A Nanobody for the Transcriptional Regulator Xre, Round by Round

The target is the HTH-type transcriptional regulator Xre from Eubacteriales, and the binder is a nanobody, numbered sequentially along its chain.

Target sequence: MFGRRLRLLRELRRLTQEELSERLGVERTRYNKWENGVSEPSLMMLCKIADYFHVSTDYLLGRTNVLNSPGSKN
Starting nanobody: QVQLQESGGGLVQAGGSLRLSCAASGNIFDLNVMGWYRQAPGKEREFVAAIDSDGVTAYADSVKGRFTISRDNAKNTVYLQMNSLKPEDTAVYYCASIFPGYWGQGTQVTVSS

Predicted structure:
């Protein structure tokens, strides 16, 4: 679930895996494993991803399908 | 190379419902994420909802619980069911393919109080 939602967010921003992994400060191969469900990011990296996209960790973890945190614009 | 055609817009009273459709045609083989955006007069275009080919969805907070995005892959059509409409939902609604990027021409939705 996390990996598929991460892919959706990346594609909504029109980013390749290489571009997003560079912005997150990780190797593309490690990032690719997250999208494909082979491994999971650390809790600190999960928060960094949520902050980058301006979405809740609840969205990333599949607890909601609403992108923005309560009170956020778009 | 890809054409997106919206339909289903119109005038409706607050509390009402509308269903928008977006038919995709042309070289559609590589399309994945499709979505709806809207633009009210004098405002920037804003995200409403998205769906990918596997049915993963995302919604803007402003439409939570009222709008539902769906797709019919056999018809290459994406839908937006809009319930409990509010005057604040008044806008031109655009269908979009995200990656690669294409836009429809837009369909007007007007919600009267």
């Amino acid at each position: 679930m996390f990996g598929r939602r991460l892919r959706l967010l990346r594609e909504l921003r029109r980013l390749t895996q290489e571009e997003l992994s560079e912005r997150l400060g990780v190797e593309r191969t490690r990032y690719n494993k997250w999208e494909n469900g082979v491994s999971e990011p650390s809790l600190m990296m999960l928060c960094k991803i949520a902050d980058y996209f301006h979405v809740s960790t609840d969205y990333l973890l599949g607890r909601t399908n609403v992108l923005n945190s309560p009170g956020s614009k778009n | 190379q890809v054409q997106l055609q919206e339909s289903g817009g119109g005038l409706v009273q607050a509390g009402g419902s509308l269903r928008l459709s977006c038919a995709a045609s042309g070289n559609i083989f590589d399309l994945n994420v499709m979505g709806w955006y809207r633009q009210a007069p004098g405002k920037e275009r804003e995200f409403v909802a998205a769906i990918d080919s596997d049915g993963v969805t995302a919604y803007a907070d402003s439409v939570k619980g009222r709008f539902t995005i769906s797709r019919d892959n056999a018809k290459n059509t994406v839908y937006l069911q809009m319930n409990s409409l509010k005057p604040e939902d008044t806008a031109v609604y655009y269908c979009a393919s995200i990656f690669p990027g294409y836009w429809g021409q837009g369909t007007q939705v007007t919600v009267s109080s």

Every structure and every binding outcome described here is computed from modelled complexes of the two proteins, not measured.

The first round makes two substitutions in CDR2 of the starting design: V to D at position 56 and Y to H at position 59. The pair is predicted to be deleterious, so the starting design stays the best so far. V56 lies against the target's R4, R5 and L8. D56 forms salt bridges with R4 and R5 but loses L8, perhaps because a charged side chain suits a leucine poorly. H59 keeps the backbone hydrogen bonds to the target's N65 and L67, and its side chain adds one to the backbone of N65. With both changes made together, neither can be blamed alone.

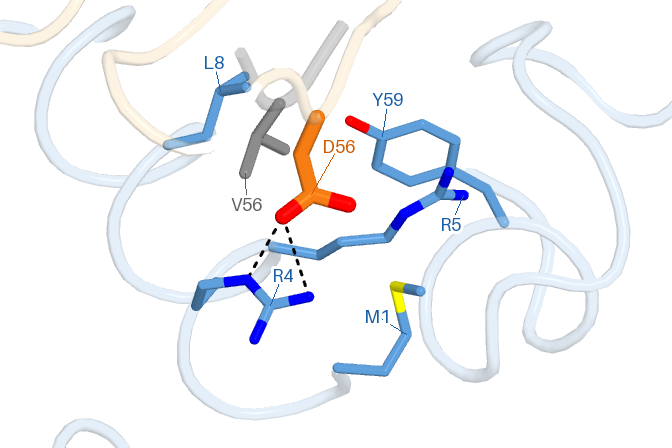
V to D at position 56, with the target's R4, R5, L8 and Y59; the old side chain is gray, the new one orange and the target blue. These views use one predicted model apiece and draw its polar contacts as dashes; some don't hold up in repeat predictions, and the text doesn't count them.

The next round starts again from the starting design, with V to Y at position 33 in CDR1 and Y to S at position 59 in CDR2. The modelled interaction gets much weaker, and the pair is dropped. V33 touches the target's L8, E11 and L12, while the binder's Y59 rests on N65 and shares backbone hydrogen bonds with N65 and L67. The variant has no reliable modelled placement, so its new contacts cannot be read. Tyrosine may be too bulky for the space V33 fills, and serine is too small to replace a tyrosine's contact.

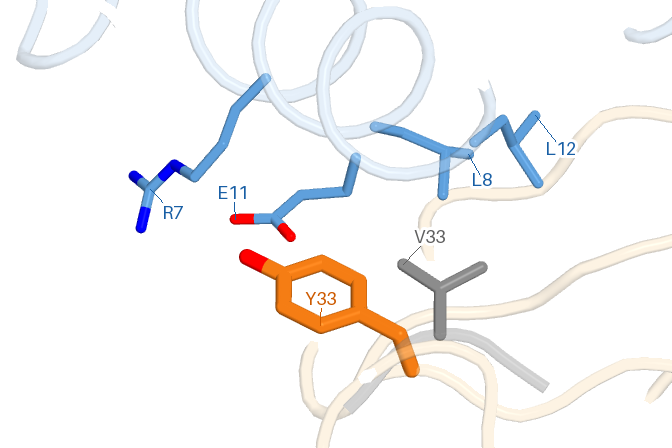
V to Y at position 33, near the target's R7, L8, E11 and L12.

Attention moves to CDR3, with S to P at position 97 and F to H at position 99. This combination ranks far worse, and the starting design remains the best so far. S97 only grazes the target's R14, whereas F99 lies against E11 and R14. The model cannot settle on a pose for the variant, so the contacts do not show which substitution does the harm.

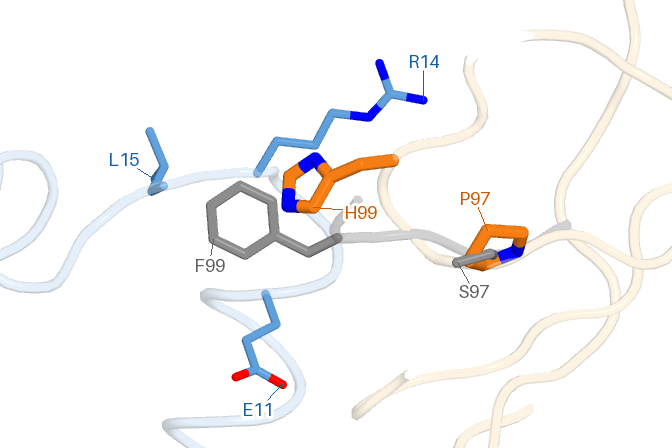
S to P at position 97 and F to H at position 99, near the target's E11, R14 and L15.

Now N becomes E at position 32 in CDR1, and T becomes W at position 57 in CDR2. Together they are predicted to impair binding severely, and neither is kept. N32 hydrogen-bonds to the target's E11, and the backbone of T57 hydrogen-bonds to the target's Y59. No trustworthy pose emerges for the variant. One likely problem is charge: E32 would bring a second negative group towards E11.

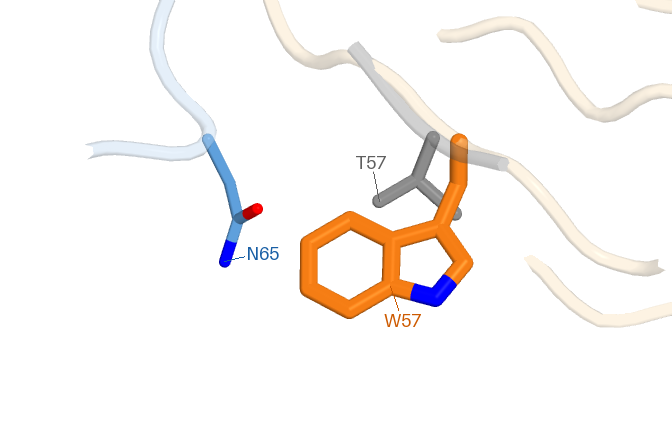
T to W at position 57, near the target's N65.

The same two CDR3 positions return with different residues: S to G at position 97 and F to L at position 99. The pair ranks worse, and the starting design is retained. G97 still lightly touches the target's R14, but L99 loses the contact with E11 and keeps only a slight one with R14. N32 and I98 gain contact with E11, which does not rescue the design. Leucine's smaller, non-aromatic side chain may cover this surface less well.

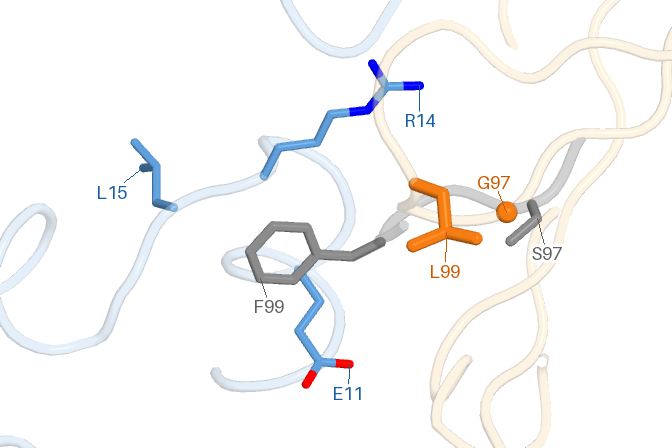
S to G at position 97 and F to L at position 99, near the target's E11, R14 and L15.

In CDR2, V changes to T at position 56 and T to N at position 57. The two are predicted to be beneficial together, and both are carried forward. T56 keeps the contacts V56 had with the target's R4, R5 and L8. N57 keeps the backbone hydrogen bond to the target's Y59 and adds a hydrogen bond to N65, a plausible match of two polar side chains. Which substitution matters more is not resolved.

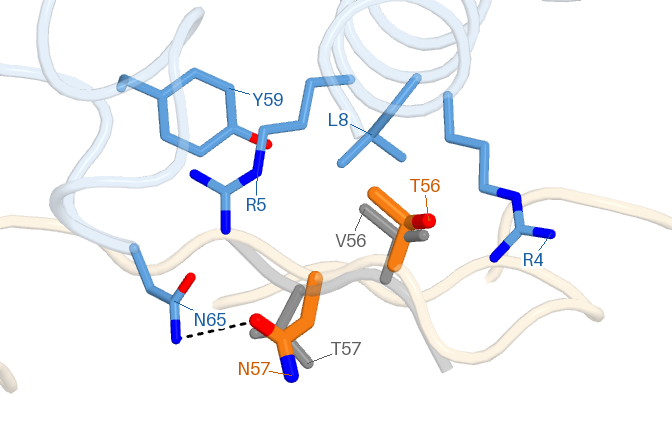
V to T at position 56 and T to N at position 57, near the target's R4, R5, L8, Y59 and N65.

Position 57 changes again, this time N to I, together with G to S at position 101 in CDR3. The modelled interaction gets stronger, and this pair joins the best design so far. I57 gives up the hydrogen bond to the target's N65 but lies against that residue, and its backbone still bonds to the target's Y59. S101 touches R14 as slightly as G101 did, while I98 gains contact with R14. The contacts do not clearly say why this exchange helps.

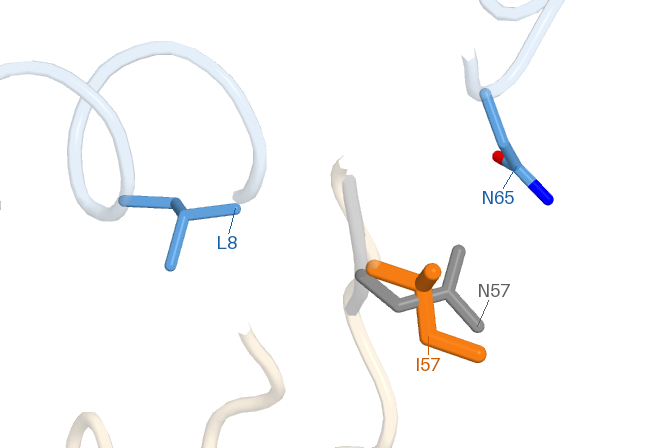
N to I at position 57, near the target's L8 and N65.

A single substitution follows in CDR1: N to D at position 32. It is predicted to be neutral, so N32 stays. The hydrogen bond to the target's E11 gives way to a salt bridge with R7, but D32 also sits close to the like-charged E11. The attraction and the repulsion may roughly cancel.

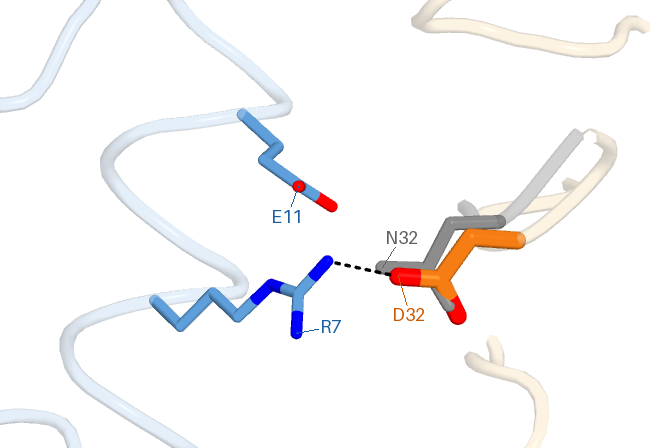
N to D at position 32, between the target's R7 and E11.

Another single substitution, F to A at position 99, trims a CDR3 side chain almost to nothing. Binding is predicted to stay about the same, and the best design so far is unchanged. F99 had reached the target's E11, R14, L15 and T16; A99 has no steady contact, and the backbone hydrogen bond from I98 to R14 disappears as well. That so much contact can go at so little predicted cost suggests the phenyl ring contributes little here.

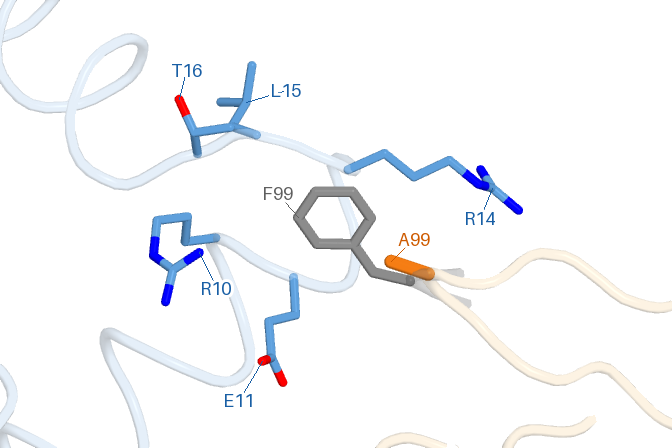
F to A at position 99, near the target's R10, E11, R14, L15 and T16.

Two larger aromatic residues come in next: A to F at position 50 in CDR2 and I to Y at position 98 in CDR3. The pair ranks far worse and is set aside. A50 makes slight contact with the target's L8 and L12, while I98 touches L12 and R14 and hydrogen-bonds to R14 through its backbone. The variant's pose is too uncertain to interpret, though added bulk at a close-fitting surface is a reasonable suspect.

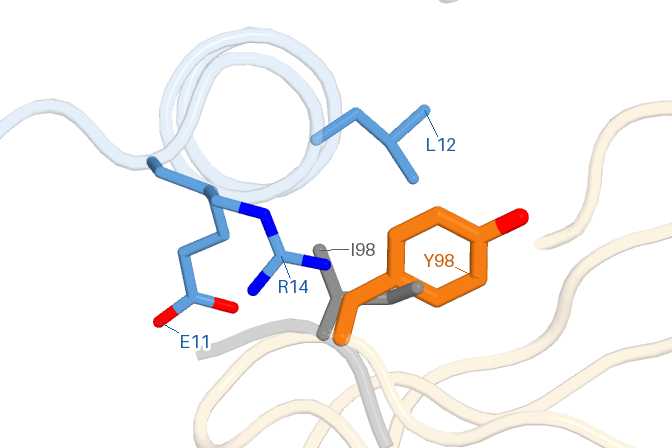
I to Y at position 98, near the target's E11, L12 and R14.

Position 50 is tried again, A to I, alongside T to L at position 56, also in CDR2. This is predicted to be strongly deleterious, and both original residues stay. T56 lies against the target's R5 and L8, and A50 lies lightly on L8 and L12. Once more the modelled placement is unreliable. Both newcomers are larger and wholly nonpolar, so crowding may be involved, but the pair cannot be separated.

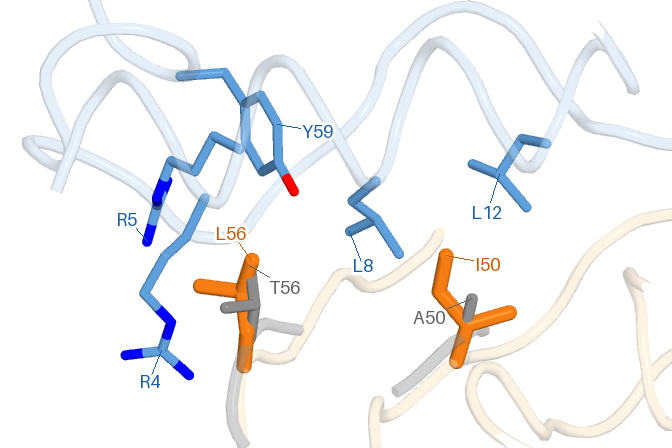
A to I at position 50 and T to L at position 56, near the target's R4, R5, L8, L12 and Y59.

The next pair is N to F at position 32 in CDR1 and D to R at position 54 in CDR2. It is predicted to impair binding greatly, so the best design so far holds. N32 hydrogen-bonds to the target's E11, and D54 forms a salt bridge with R7. The model offers no dependable pose for the variant, but R54 would plausibly replace attraction to R7 with repulsion.

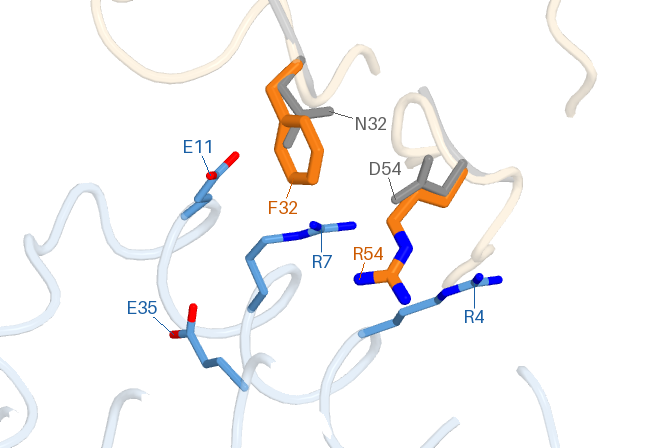
N to F at position 32 and D to R at position 54, laid onto the earlier design's pose, near the target's R4, R7, E11 and E35.

V to W at position 33 in CDR1 is now combined with D to S at position 54 in CDR2. The result ranks worse, and neither is adopted. W33 keeps the contacts with the target's L8 and E11 and adds L12. S54, however, loses the salt bridge with R7 and touches R4 instead, and the backbone hydrogen bond from I98 to R14 is lost. The missing charge pair may outweigh the extra aromatic contact.

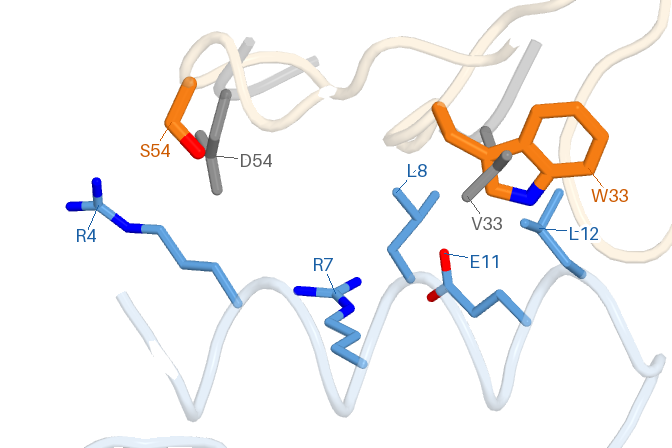
V to W at position 33 and D to S at position 54, near the target's R4, R7, L8, E11 and L12.

CDR2 then receives I to S at position 57 and A to V at position 58. Predicted binding falls sharply, and the pair is rejected. S57 keeps the backbone hydrogen bond to the target's Y59 but no longer reaches N65, as expected of a smaller side chain. V58 keeps A58's contacts with the target's Y59 and L67 and adds L8. These modest changes do not explain so large a drop.

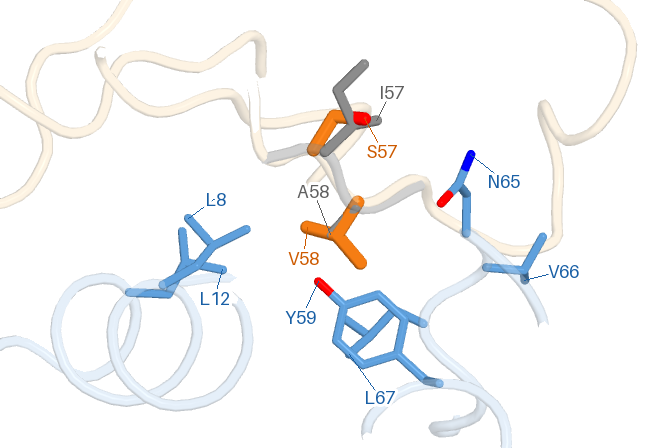
I to S at position 57 and A to V at position 58, near the target's L8, L12, Y59, N65, V66 and L67.

N to D at position 32 returns, now with F to R at position 99 in CDR3. The pair is predicted to improve binding, and both substitutions are carried forward. D32 exchanges its hydrogen bond to the target's E11 for a salt bridge with R7. R99 forms a salt bridge with E11 and its side chain hydrogen-bonds to the backbone of L15, although it also sits near the like-charged R10. Since D32 alone was neutral in this same background, the gain appears to depend on R99, by itself or in partnership with D32.

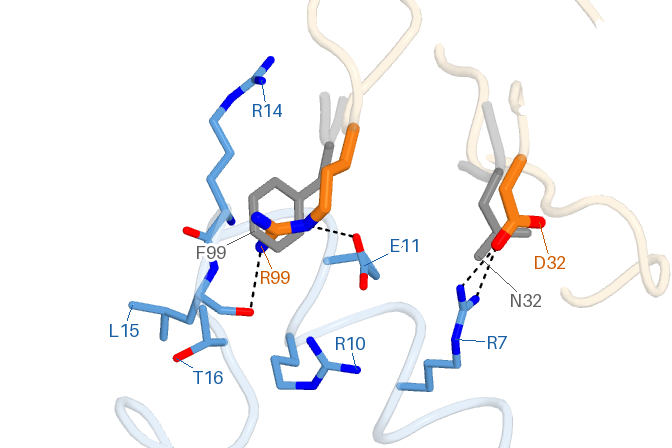
N to D at position 32 and F to R at position 99, near the target's R7, R10, E11, R14, L15 and T16.

A lone CDR3 substitution follows, I to P at position 98. It ranks better and becomes part of the best design so far. P98 keeps contact with the target's L12 and the backbone hydrogen bond to R14, and trades side-chain contact with R14 for contact with E11. V33 also gains L12, while R99 loses its hydrogen bond to the backbone of L15 but still touches that residue. Proline is compact and nonpolar, which plausibly suits a spot beside a leucine.

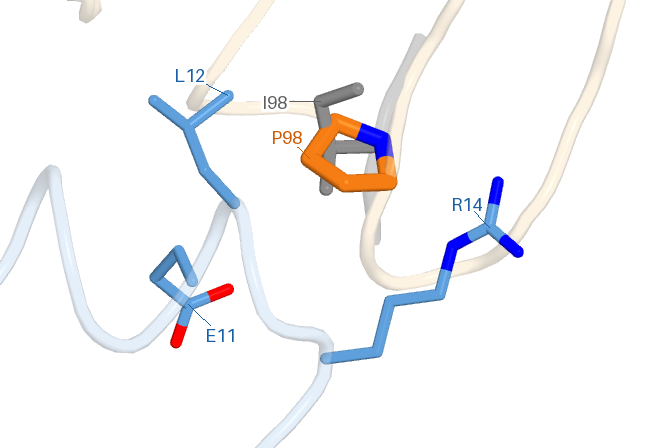
I to P at position 98, near the target's E11, L12 and R14.

Finally, R becomes W at position 99 and S becomes N at position 101, both in CDR3. The pair is predicted to be deleterious and is not kept. W99 touches the target's E11, R14, L15 and T16 but cannot replace the salt bridge R99 makes with E11. N101 makes fuller contact with R14, and D32 now lies close to the like-charged E11. Losing the positive charge at position 99 is the likeliest reason, though N101 may contribute.

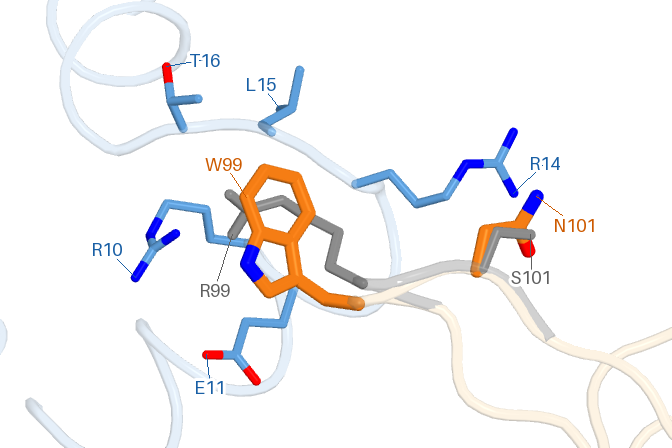
R to W at position 99 and S to N at position 101, near the target's R10, E11, R14, L15 and T16.

The best design overall is therefore the one reached with P98. It differs from the starting nanobody by D32, T56, I57, P98, R99 and S101, and is predicted to bind far better.

Final nanobody: QVQLQESGGGLVQAGGSLRLSCAASGNIFDLDVMGWYRQAPGKEREFVAAIDSDGTIAYADSVKGRFTISRDNAKNTVYLQMNSLKPEDTAVYYCASPRPSYWGQGTQVTVSS

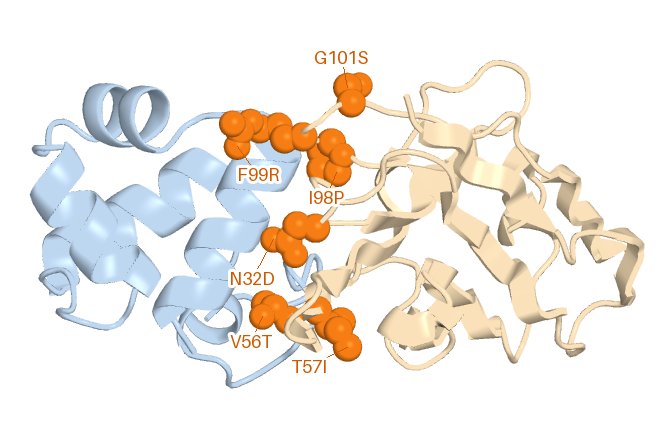
The whole final complex, with the target pale blue, the binder pale orange and the side chains that differ from the start shown as orange spheres.

What the predictions favor for this target is a snug, mostly nonpolar centre with well-placed charges around it. At the target's L8 and L12, the binder's V33 and A50 do best left as they are: every larger residue tried there came out worse, though always alongside another change. Position 56, against R4, R5 and L8, favors a small, uncharged side chain such as threonine; aspartate and leucine both appeared in weaker pairs. Position 57 favors isoleucine beside N65, while its backbone holds the target's Y59. Position 98 favors compact proline next to L12.

Charge should answer charge. Arginine at position 99 pairs with E11, and acidic residues at positions 32 and 54 pair with R7, although D32 showed no benefit alone. The binder's Y59 is best kept for its contacts with the N65 to L67 loop, since both pairs that replaced it fell. F47, D61 and K64 also touch that loop region, but they were never varied, so their importance is untested. The main things to avoid are added bulk facing L8 and L12, a positive charge facing R7, and giving up the charge pair with E11 for more aromatic surface.